The target was the pyrimidine/purine nucleoside phosphorylase from Leptonema illini, possibly a single domain of it, and the binder was an antibody Fv. All structures and outcomes here are computational predictions, not measurements, so experiments might show different binding effects.

Target sequence: MEHFDNVRLVPKANIYDGGKCVSHTFYSEDWKKKTAGVMFPATHHFNTEEPERMDVIEGQCRVRLAGETDWKEYQKGEFFDVPGHSSFDIEIIETMHYICHFG

Starting Fv, numbered sequentially along each chain: VH: EVQLLESGGGLVQPGGSLRLSCAASGFTLDDSMLSWVRQAPGKGLEWVSAINVFFDKTYYADSVKGRFTISRDNSKNTLYLQMNSLRAEDTAVYYCAKHKEGSPVIAFWGQGTLVTVSS VL: DIQMTQSPSSLSASVGDRVTITCRASQSIWSYLNWYQQKPGKAPKLLIYAASTLQSGVPSRFSGSGSGTDFTLTISSLQPEDFATYYCQQDFNLRLTFGQGTKVEIK

Here is the predicted structure of the unmutated complex.
């Protein structure tokens, strides 16, 4: 992933877990909501409404989806999907840069 | 409350032209995506055209490209569809529709205006 | 364009029945699938978006499922006001397309 052209960027950041997860919401020309963000080393828990795809741009994490007992590791160039109306736990091993796709 | 009211439908001969209007209230067009969707008598729904007002970009179904032009006037909070070179198969109820904010999902519909293309 | 094929084209059911309507896309559309209800002489009404998310104000007897190419709308217990035509519609790309519709009639 090199860049997104021609986007509507929301200047106010989304800040979670005391600043350990920060993102900006933006909208591409295809009308789809995305966030571009950074997660610092910590364990986070997120709930979903719409389905989400998390693209790992840099860094390393491991993820446990709701109802699962095992963690799966992800690194640069990989992705994971989370169902809508669900949740996941994520442990950041190396500071993670990501793009989240909604829908 | 989002409200959409279409007008400008009527009877027109093949090859003719007609301009539809959609008066919007309860929101401003500035950051909206809006569509025209049509339904021929007794048939299903067919998307016709959309405009993303924020990006100032327009999109058309192949069946109308080159003949129809979607536009708006933000100061009048009104969406338009200019229909040229009309054909019998363009006969339909035309709905104005609004997408959810920041989403491709069509969520709000007007009541429609009937266009009849007939000799 | 992405073709959306609904099944069945029509069905007859009684009040209280469980009704299932399917929609198949000609290519993967992830979860970019919406369901609409339309009664005669009325505009369509959004029921479900993003395959499974219930629109505000829509009764909980409606549900949606599926991803990729195969999607289902379920009405758990059909009510008199649910006799209508139902359309699926993809918004995966900017050339929006609808299924041909499924008419749900009283038995």
């Amino acid at each position: 992933m090199e860049h997104f052209d021609n986007v509507r960027l929301v200047p106010k950041a989304n800040i979670y877990d005391g600043g350990k997860c920060v993102s900006h919401t933006f909208y591409s020309e295809d009308w789809k909501k995305k966030t571009a963000g950074v997660m610092f080393p910590a364990t986070h828990h997120f709930n979903t409404e719409e389905p989400e795809r998390m693209d790992v741009i840099e860094g390393q994490c491991r993820v446990r989806l709701a109802g699962e007992t095992d963690w799966k590791e992800y690194q640069k160039g990989e992705f994971f999907d989370v169902p809508g109306h669900s949740s996941f736990d994520i442990e950041i091993i190396e500071t993670m840069h990501y793009i989240c796709h909604f829908g | 409350e989002v409200q959409l009211l279409e007008s400008g439908g009527g009877l027109v001969q093949p090859g003719g032209s007609l301009r539809l209007s959609c008066a919007a209230s309860g929101f401003t067009l500035d950051d909206s995506m809006l569509s025209w969707v049509r339904q021929a008598p007794g048939k299903g729904l067919e998307w016709v055209s959309a405009i993303n007002v924020f990006f100032d970009k327009t999109y058309y179904a192949d069946s109308v490209k080159g003949r129809f032009t979607i536009s708006r006037d933000n100061s009048k909070n009104t969406l338009y569809l200019q229909m040229n070179s009309l054909r019998a198969e363009d006969t339909a109820v035309y709905y104005c529709a609004k997408h959810k904010e920041g989403s491709p999902v069509i969520a709000f519909w007007g009541q429609g205006t009937l266009v009849t293309v007939s000799s | 364009d992405i073709q959306m094929t609904q099944s069945p084209s029509s069905l007859s059911a009684s009040v209280g029945d469980r009704v299932t309507i399917t929609c198949r896309a000609s290519q993967s559309i992830w979860s970019y699938l919406n369901w609409y209800q339309q009664k005669p002489g009325k505009a369509p009404k959004l029921l479900i978006y993003a395959a499974s998310t219930l629109q505000s104000g829509v009764p909980s007897r409606f549900s949606g499922s599926g991803s990729g190419t195969d999607f289902t709308l379920t009405i758990s217990s059909l009510q008199p006001e649910d006799f209508a035509t139902y359309y699926c519609q993809q918004d995966f790309n900017l050339r929006l397309t609808f299924g041909q519709g499924t008419k749900v009639e009283i038995k």

The site combined strands and loops. One side held target N6 to R8 and the stretch from Y27 to K32, which includes the acidic pair E29 and D30 and the aromatic W31. The other held target E49 to R53, H85 and the C-terminal H101 to G103. In the starting model, VH lay mainly against the first side and VL against the second, with CDR-L3 reaching target D30 and K32. Each trial was compared with the parent sequence, the best design up to that point.

## Trial 1: VH M33F and N52I

VH M33F with N52I was disfavored by the calculation. Both original side chains rested against target W31, and the variant could not be placed reliably. A rigid ring or a branched side chain may have fitted poorly beside the indole, but the two effects were not separated.

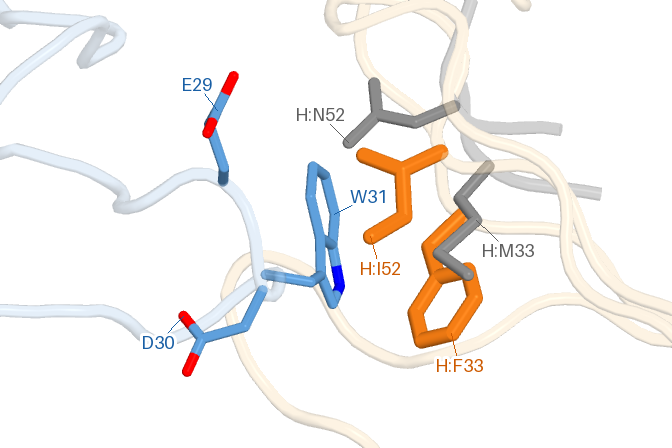
VH M33F and N52I near target E29, D30 and W31, with old side chains in gray, new ones in orange and target residues in blue. Each close-up shows one of several predicted models, with close polar atoms joined by dashes; the description keeps to bonds found in a majority of the models.

## Trial 2: VL S31D

Computed binding went down with VL S31D. The CDR-L1 serine had touched target P51, whereas the aspartate variant had no dependable binding mode. Target P51 lies between E50 and E52, so charge repulsion was a plausible cause.

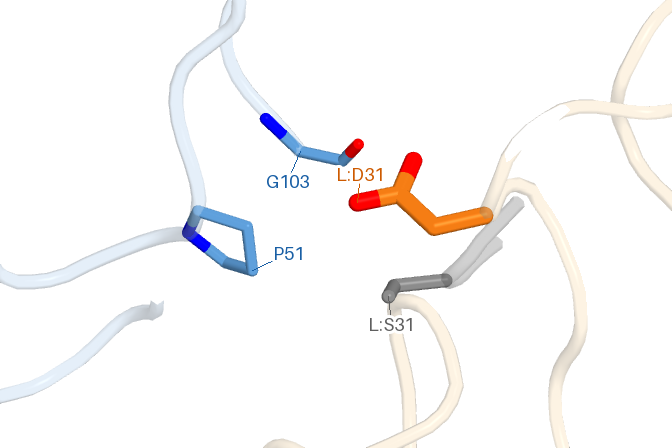
VL S31D beside target P51 and G103.

## Trial 3: VH F54S and VL F92Y

Together, VH F54S and VL F92Y were predicted to be strongly deleterious. VH F54 had lain against target R8, and the backbone of VL F92 had hydrogen-bonded to target K32. The variant's placement was uncertain. Tyrosine could in principle keep a backbone bond, while serine could not replace a ring against arginine, making F54S the likelier, though unproven, cause.

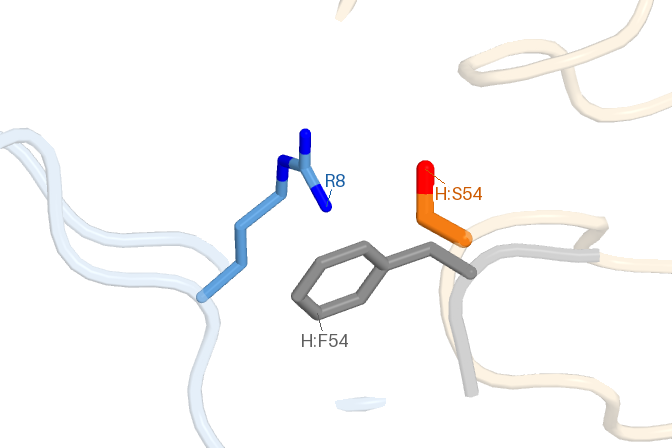
VH F54S beside target R8.

## Trial 4: VH F55T and VL F92Y

The calculation strongly disfavored VH F55T paired with VL F92Y. VH F55 in CDR-H2 had spanned target N6, V7, S28 and E29, a surface probably too wide for threonine, and no convincing complex emerged. Because F92Y appeared in both this trial and the previous one, it could also have contributed to both losses.

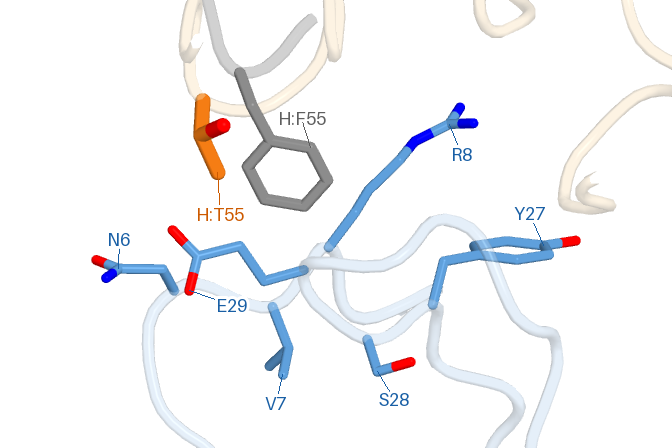
VH F55T among target N6, V7, R8, Y27, S28 and E29.

## Trial 5: VL L94R

VL L94R alone sent computed binding sharply down. The CDR-L3 leucine had packed against target D30. Arginine might have been expected to pair with that aspartate, but the model no longer settled on a complex. The position seemed better suited to nonpolar packing than to a long, charged side chain.

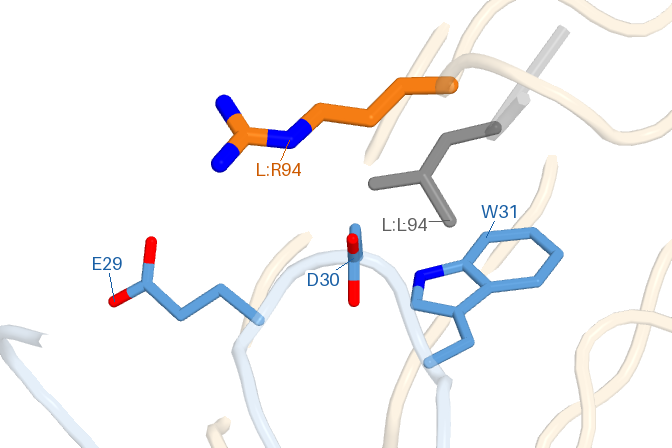
VL L94R near target E29, D30 and W31.

## Trial 6: VH N52Y

VH N52Y was predicted to be deleterious. The small asparagine had sat against target W31, and with tyrosine the binding geometry became unreliable. As with trial 1, the result suggested limited room at this CDR-H2 position.

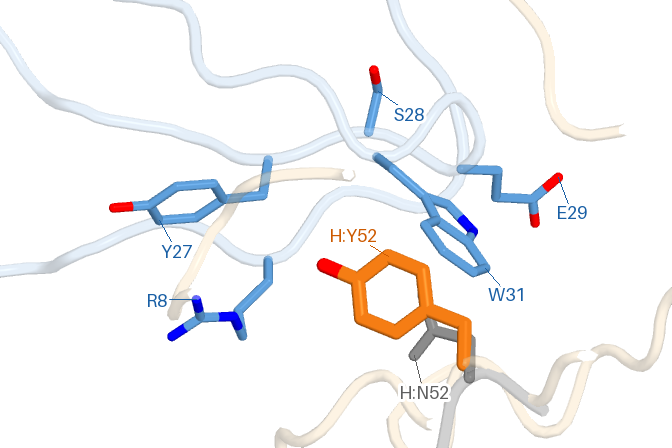
VH N52Y near target R8, Y27, S28, E29 and W31.

## Trial 7: VH G102Y and S103L

VH G102Y with S103L was predicted to be neutral. In CDR-H3, glycine had only grazed target Y27, W31 and K33, while tyrosine packed against target R8, Y27 and W31 and hydrogen-bonded to R8. VH L103 stayed peripheral, like the serine before it. VH M33 also reached target D30, and VH K57 and Y59 reached target E29. The contacts did not explain the lack of gain, and the parent sequence was kept.

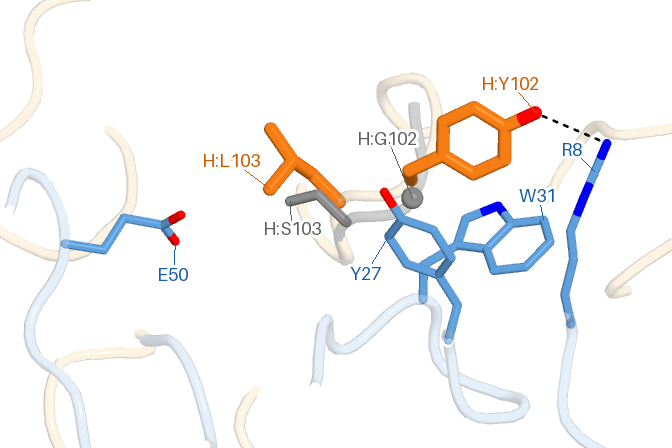
VH G102Y and S103L with target R8, Y27, W31 and E50.

## Trial 8: VH G102M and VL L94M

The calculation favored VH G102M with VL L94M. VH M102 filled the space against target R8, Y27 and W31 that glycine had left largely open, and VL M94 kept leucine's contact with target D30. VH Y59 gained a hydrogen bond to the target E29 backbone, while VH D31 lost its packing on target R8 but kept the salt bridge. A flexible, nonpolar chain may have suited the arginine and two aromatic rings, although neither substitution was tested alone. Both entered the parent sequence.

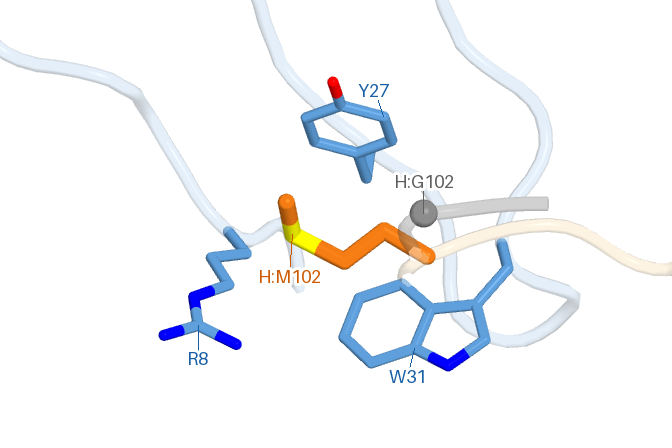
VH G102M against target R8, Y27 and W31.

## Trial 9: VH F55L and VL T53D

Computed binding fell steeply with VH F55L and VL T53D. VH F55 by then covered target N6, V7, R8, S28, E29 and W31, while VL T53 only brushed target H85. The variant had no trustworthy placement. Losing the broad ring was a plausible cause, as was adding an acid near the target's glutamate-rich loop.

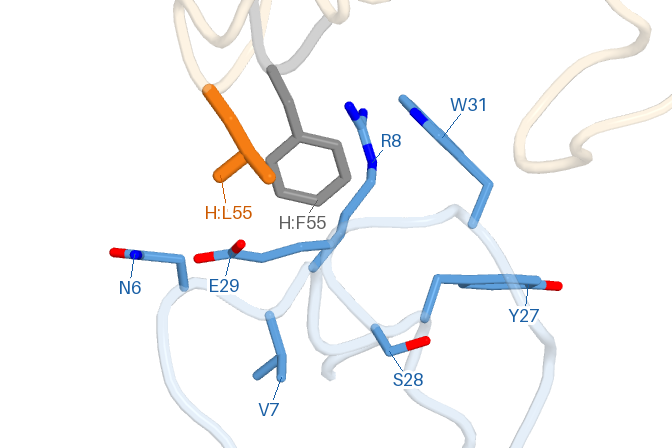
VH F55L among target N6 to R8, Y27 to E29 and W31.

## Trial 10: VH N52E and VL Y32F

Combining VH N52E with VL Y32F was predicted to be highly deleterious. VH N52 had touched target W31 and hydrogen-bonded to the target E29 backbone. VL Y32 had packed against target K32 and G103 and hydrogen-bonded to the target F102 backbone. The new complex was poorly defined. Glutamate brought negative charge toward an acidic loop and phenylalanine lacked the hydroxyl, so either could have removed a polar anchor.

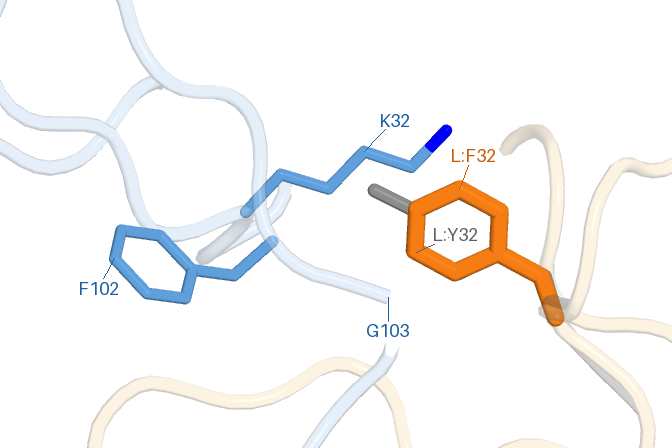
VL Y32F, overlaid on the parent sequence's pose, with target K32, F102 and G103.

## Trial 11: VL F92Q and N93Q

VL F92Q with N93Q left computed binding essentially unchanged. VL Q92 kept the backbone hydrogen bond to target K32, and VL Q93 touched that lysine as lightly as asparagine had. Position 92 therefore appeared to act through its main chain, with no need for a ring. Neither substitution was carried forward.

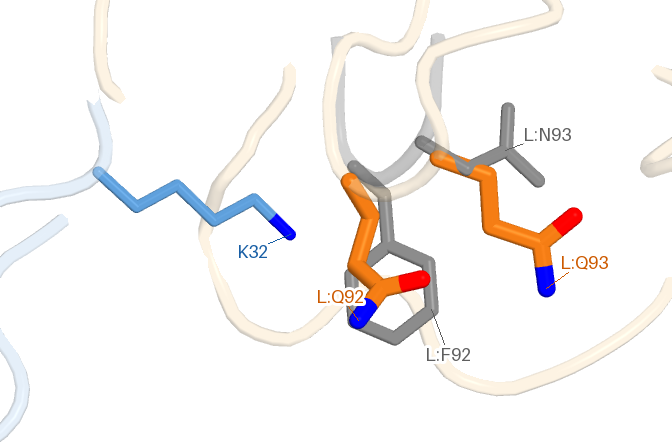
VL F92Q and N93Q beside target K32.

## Trial 12: VH T58I and M102G

VH T58I with the reversion M102G was disfavored by the calculation. Neither residue at VH 58 made a lasting target contact. Glycine gave up methionine's packing against target R8, Y27 and W31, and VH P104 lost target W31, although VH D31 packed on target R8 again. This supported a role for M102 in trial 8, without excluding an indirect effect of T58I.

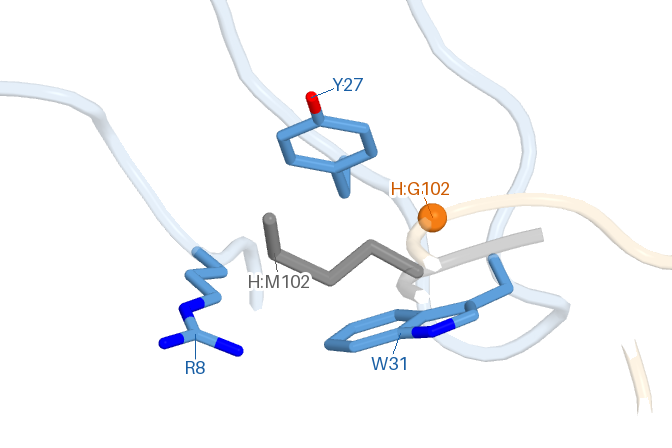
VH M102G near target R8, Y27 and W31.

## Trial 13: VH N52W and VL A50K

A large drop in computed binding followed VH N52W with VL A50K, and the Fv could not be positioned with confidence. Tryptophan replaced the asparagine that linked target E29 and W31, and lysine replaced an alanine that just reached target P51. Crowding at VH 52 would fit the tyrosine result, but the lysine may also have been too large.

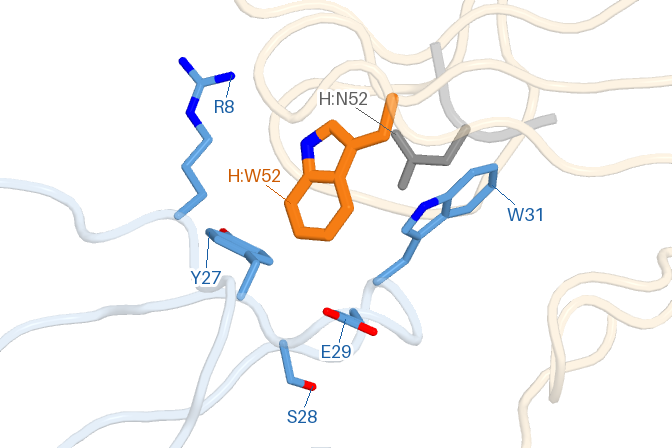
VH N52W near target R8, Y27, S28, E29 and W31.

## Trial 14: VH D31Q and F54H

VH D31Q with F54H was strongly disfavored by the calculation. Glutamine reduced the CDR-H1 salt bridge with target R8 to a hydrogen bond. VH H54 still touched target W31 but lost phenylalanine's packing against target R8. Both changes loosened contact with the same arginine, which suggested that it was an important anchor.

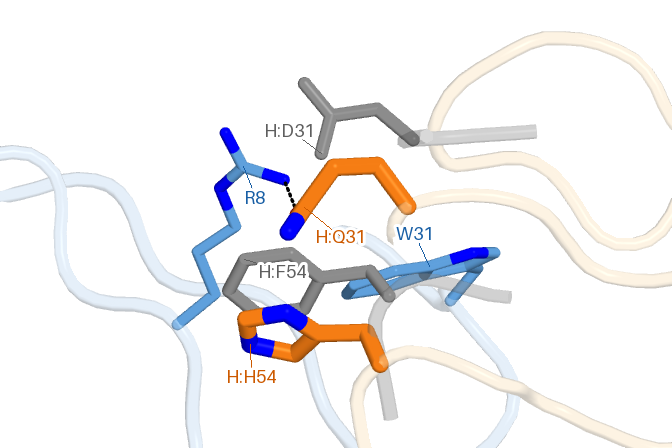
VH D31Q and F54H with target R8 and W31.

## Trial 15: VH M33L and VL D91Y

Computed binding went up substantially with VH M33L and VL D91Y. VH L33 kept contact with target W31 but gave up target D30. VL D91 had scarcely reached target K32, whereas Y91 hydrogen-bonded to it through its backbone and packed against target G103. The VH D31 backbone also gained a hydrogen bond to target W31, VH P104 reached target K32, and VL A50 reached target G103. Replacing an acid near the target's C-terminus with a ring may have let the whole Fv sit closer, though the gain belonged to the pair. Both joined the parent sequence.

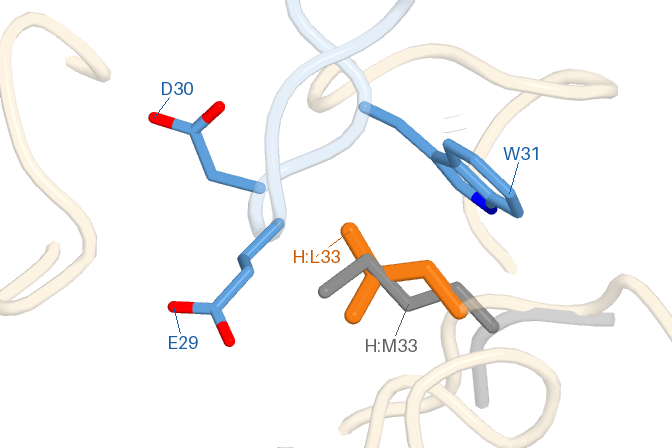
VH M33L near target E29, D30 and W31.

## Trial 16: VH F54L and M102L

The calculation rated VH F54L with M102L as strongly deleterious. VH L102 touched the same target residues as methionine, but VH L54 kept only target W31 and lost R8. VH F55 also lost target R8 and S28, and VH P104 lost target W31. As in trial 14, removing F54 accompanied poorer coverage of the arginine, although the branched L102 may also have displaced its neighbors.

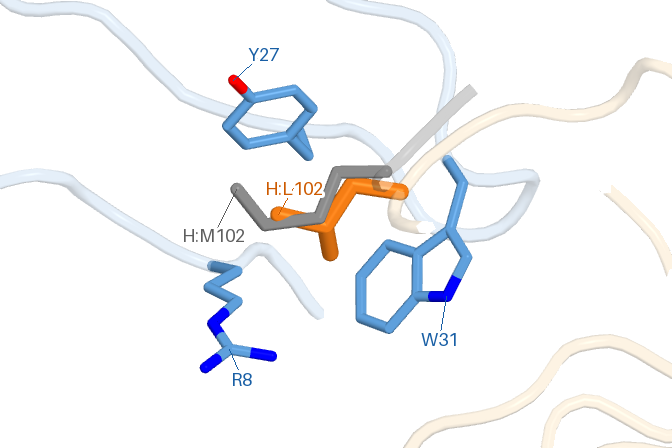
VH M102L against target R8, Y27 and W31.

## Trial 17: VL S31Y

VL S31Y was predicted to be beneficial. Serine had touched only target P51, while tyrosine packed against target P51, E52, R53 and G103 and hydrogen-bonded to the backbones of target R53 and H101. The ring apparently bridged the acidic loop and the C-terminal strand without the charge introduced in trial 2. It was carried forward.

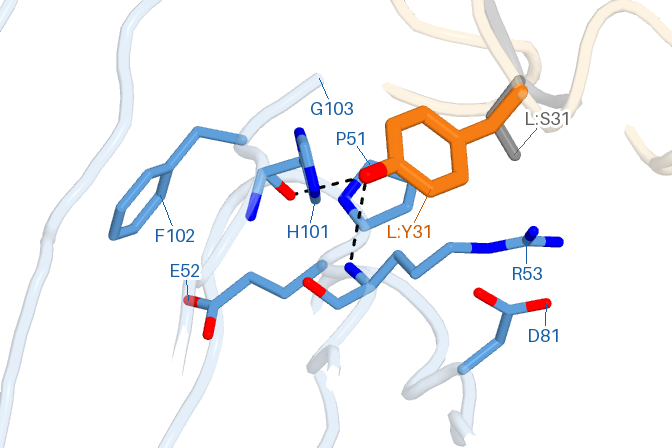
VL S31Y with target P51, E52, R53, D81 and H101 to G103.

## Final design and target preferences

The best design carried VH M33L and G102M with VL S31Y, D91Y and L94M. Its predicted binding was far better than at the start, and its interface was modelled with confidence.

Final Fv: VH: EVQLLESGGGLVQPGGSLRLSCAASGFTLDDSLLSWVRQAPGKGLEWVSAINVFFDKTYYADSVKGRFTISRDNSKNTLYLQMNSLRAEDTAVYYCAKHKEMSPVIAFWGQGTLVTVSS VL: DIQMTQSPSSLSASVGDRVTITCRASQSIWYYLNWYQQKPGKAPKLLIYAASTLQSGVPSRFSGSGSGTDFTLTISSLQPEDFATYYCQQYFNMRLTFGQGTKVEIK

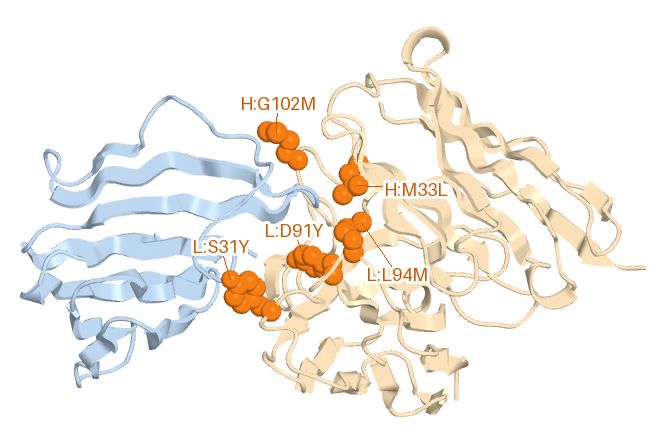
The final complex, with the target in pale blue, the binder in pale orange and the substituted side chains as orange spheres.

Around target R8, Y27 and W31, the predictions favored an acid at VH 31, phenylalanines at VH 54 and 55, methionine at VH 102 and an aliphatic residue at VH 33. A small, neutral asparagine at VH 52 linked target W31 to the E29 backbone. Much of this evidence came from paired substitutions, so individual contributions remained uncertain.

Around target K32, P51 to R53 and the C-terminus, the predictions favored tyrosines at VL 31, 32 and 91, which combined packing with hydrogen bonds. VL W30 covered target R53 and H101 but was never varied. VL 94 suited a nonpolar side chain against target D30, while VL 92 and 93 tolerated glutamine.

The changes to avoid, by these calculations, were enlarging VH 52, giving up the phenylalanines of CDR-H2, and placing an acid at VL 31 or arginine at VL 94. Favored designs filled open space with uncharged side chains while preserving the contacts around target R8 and W31.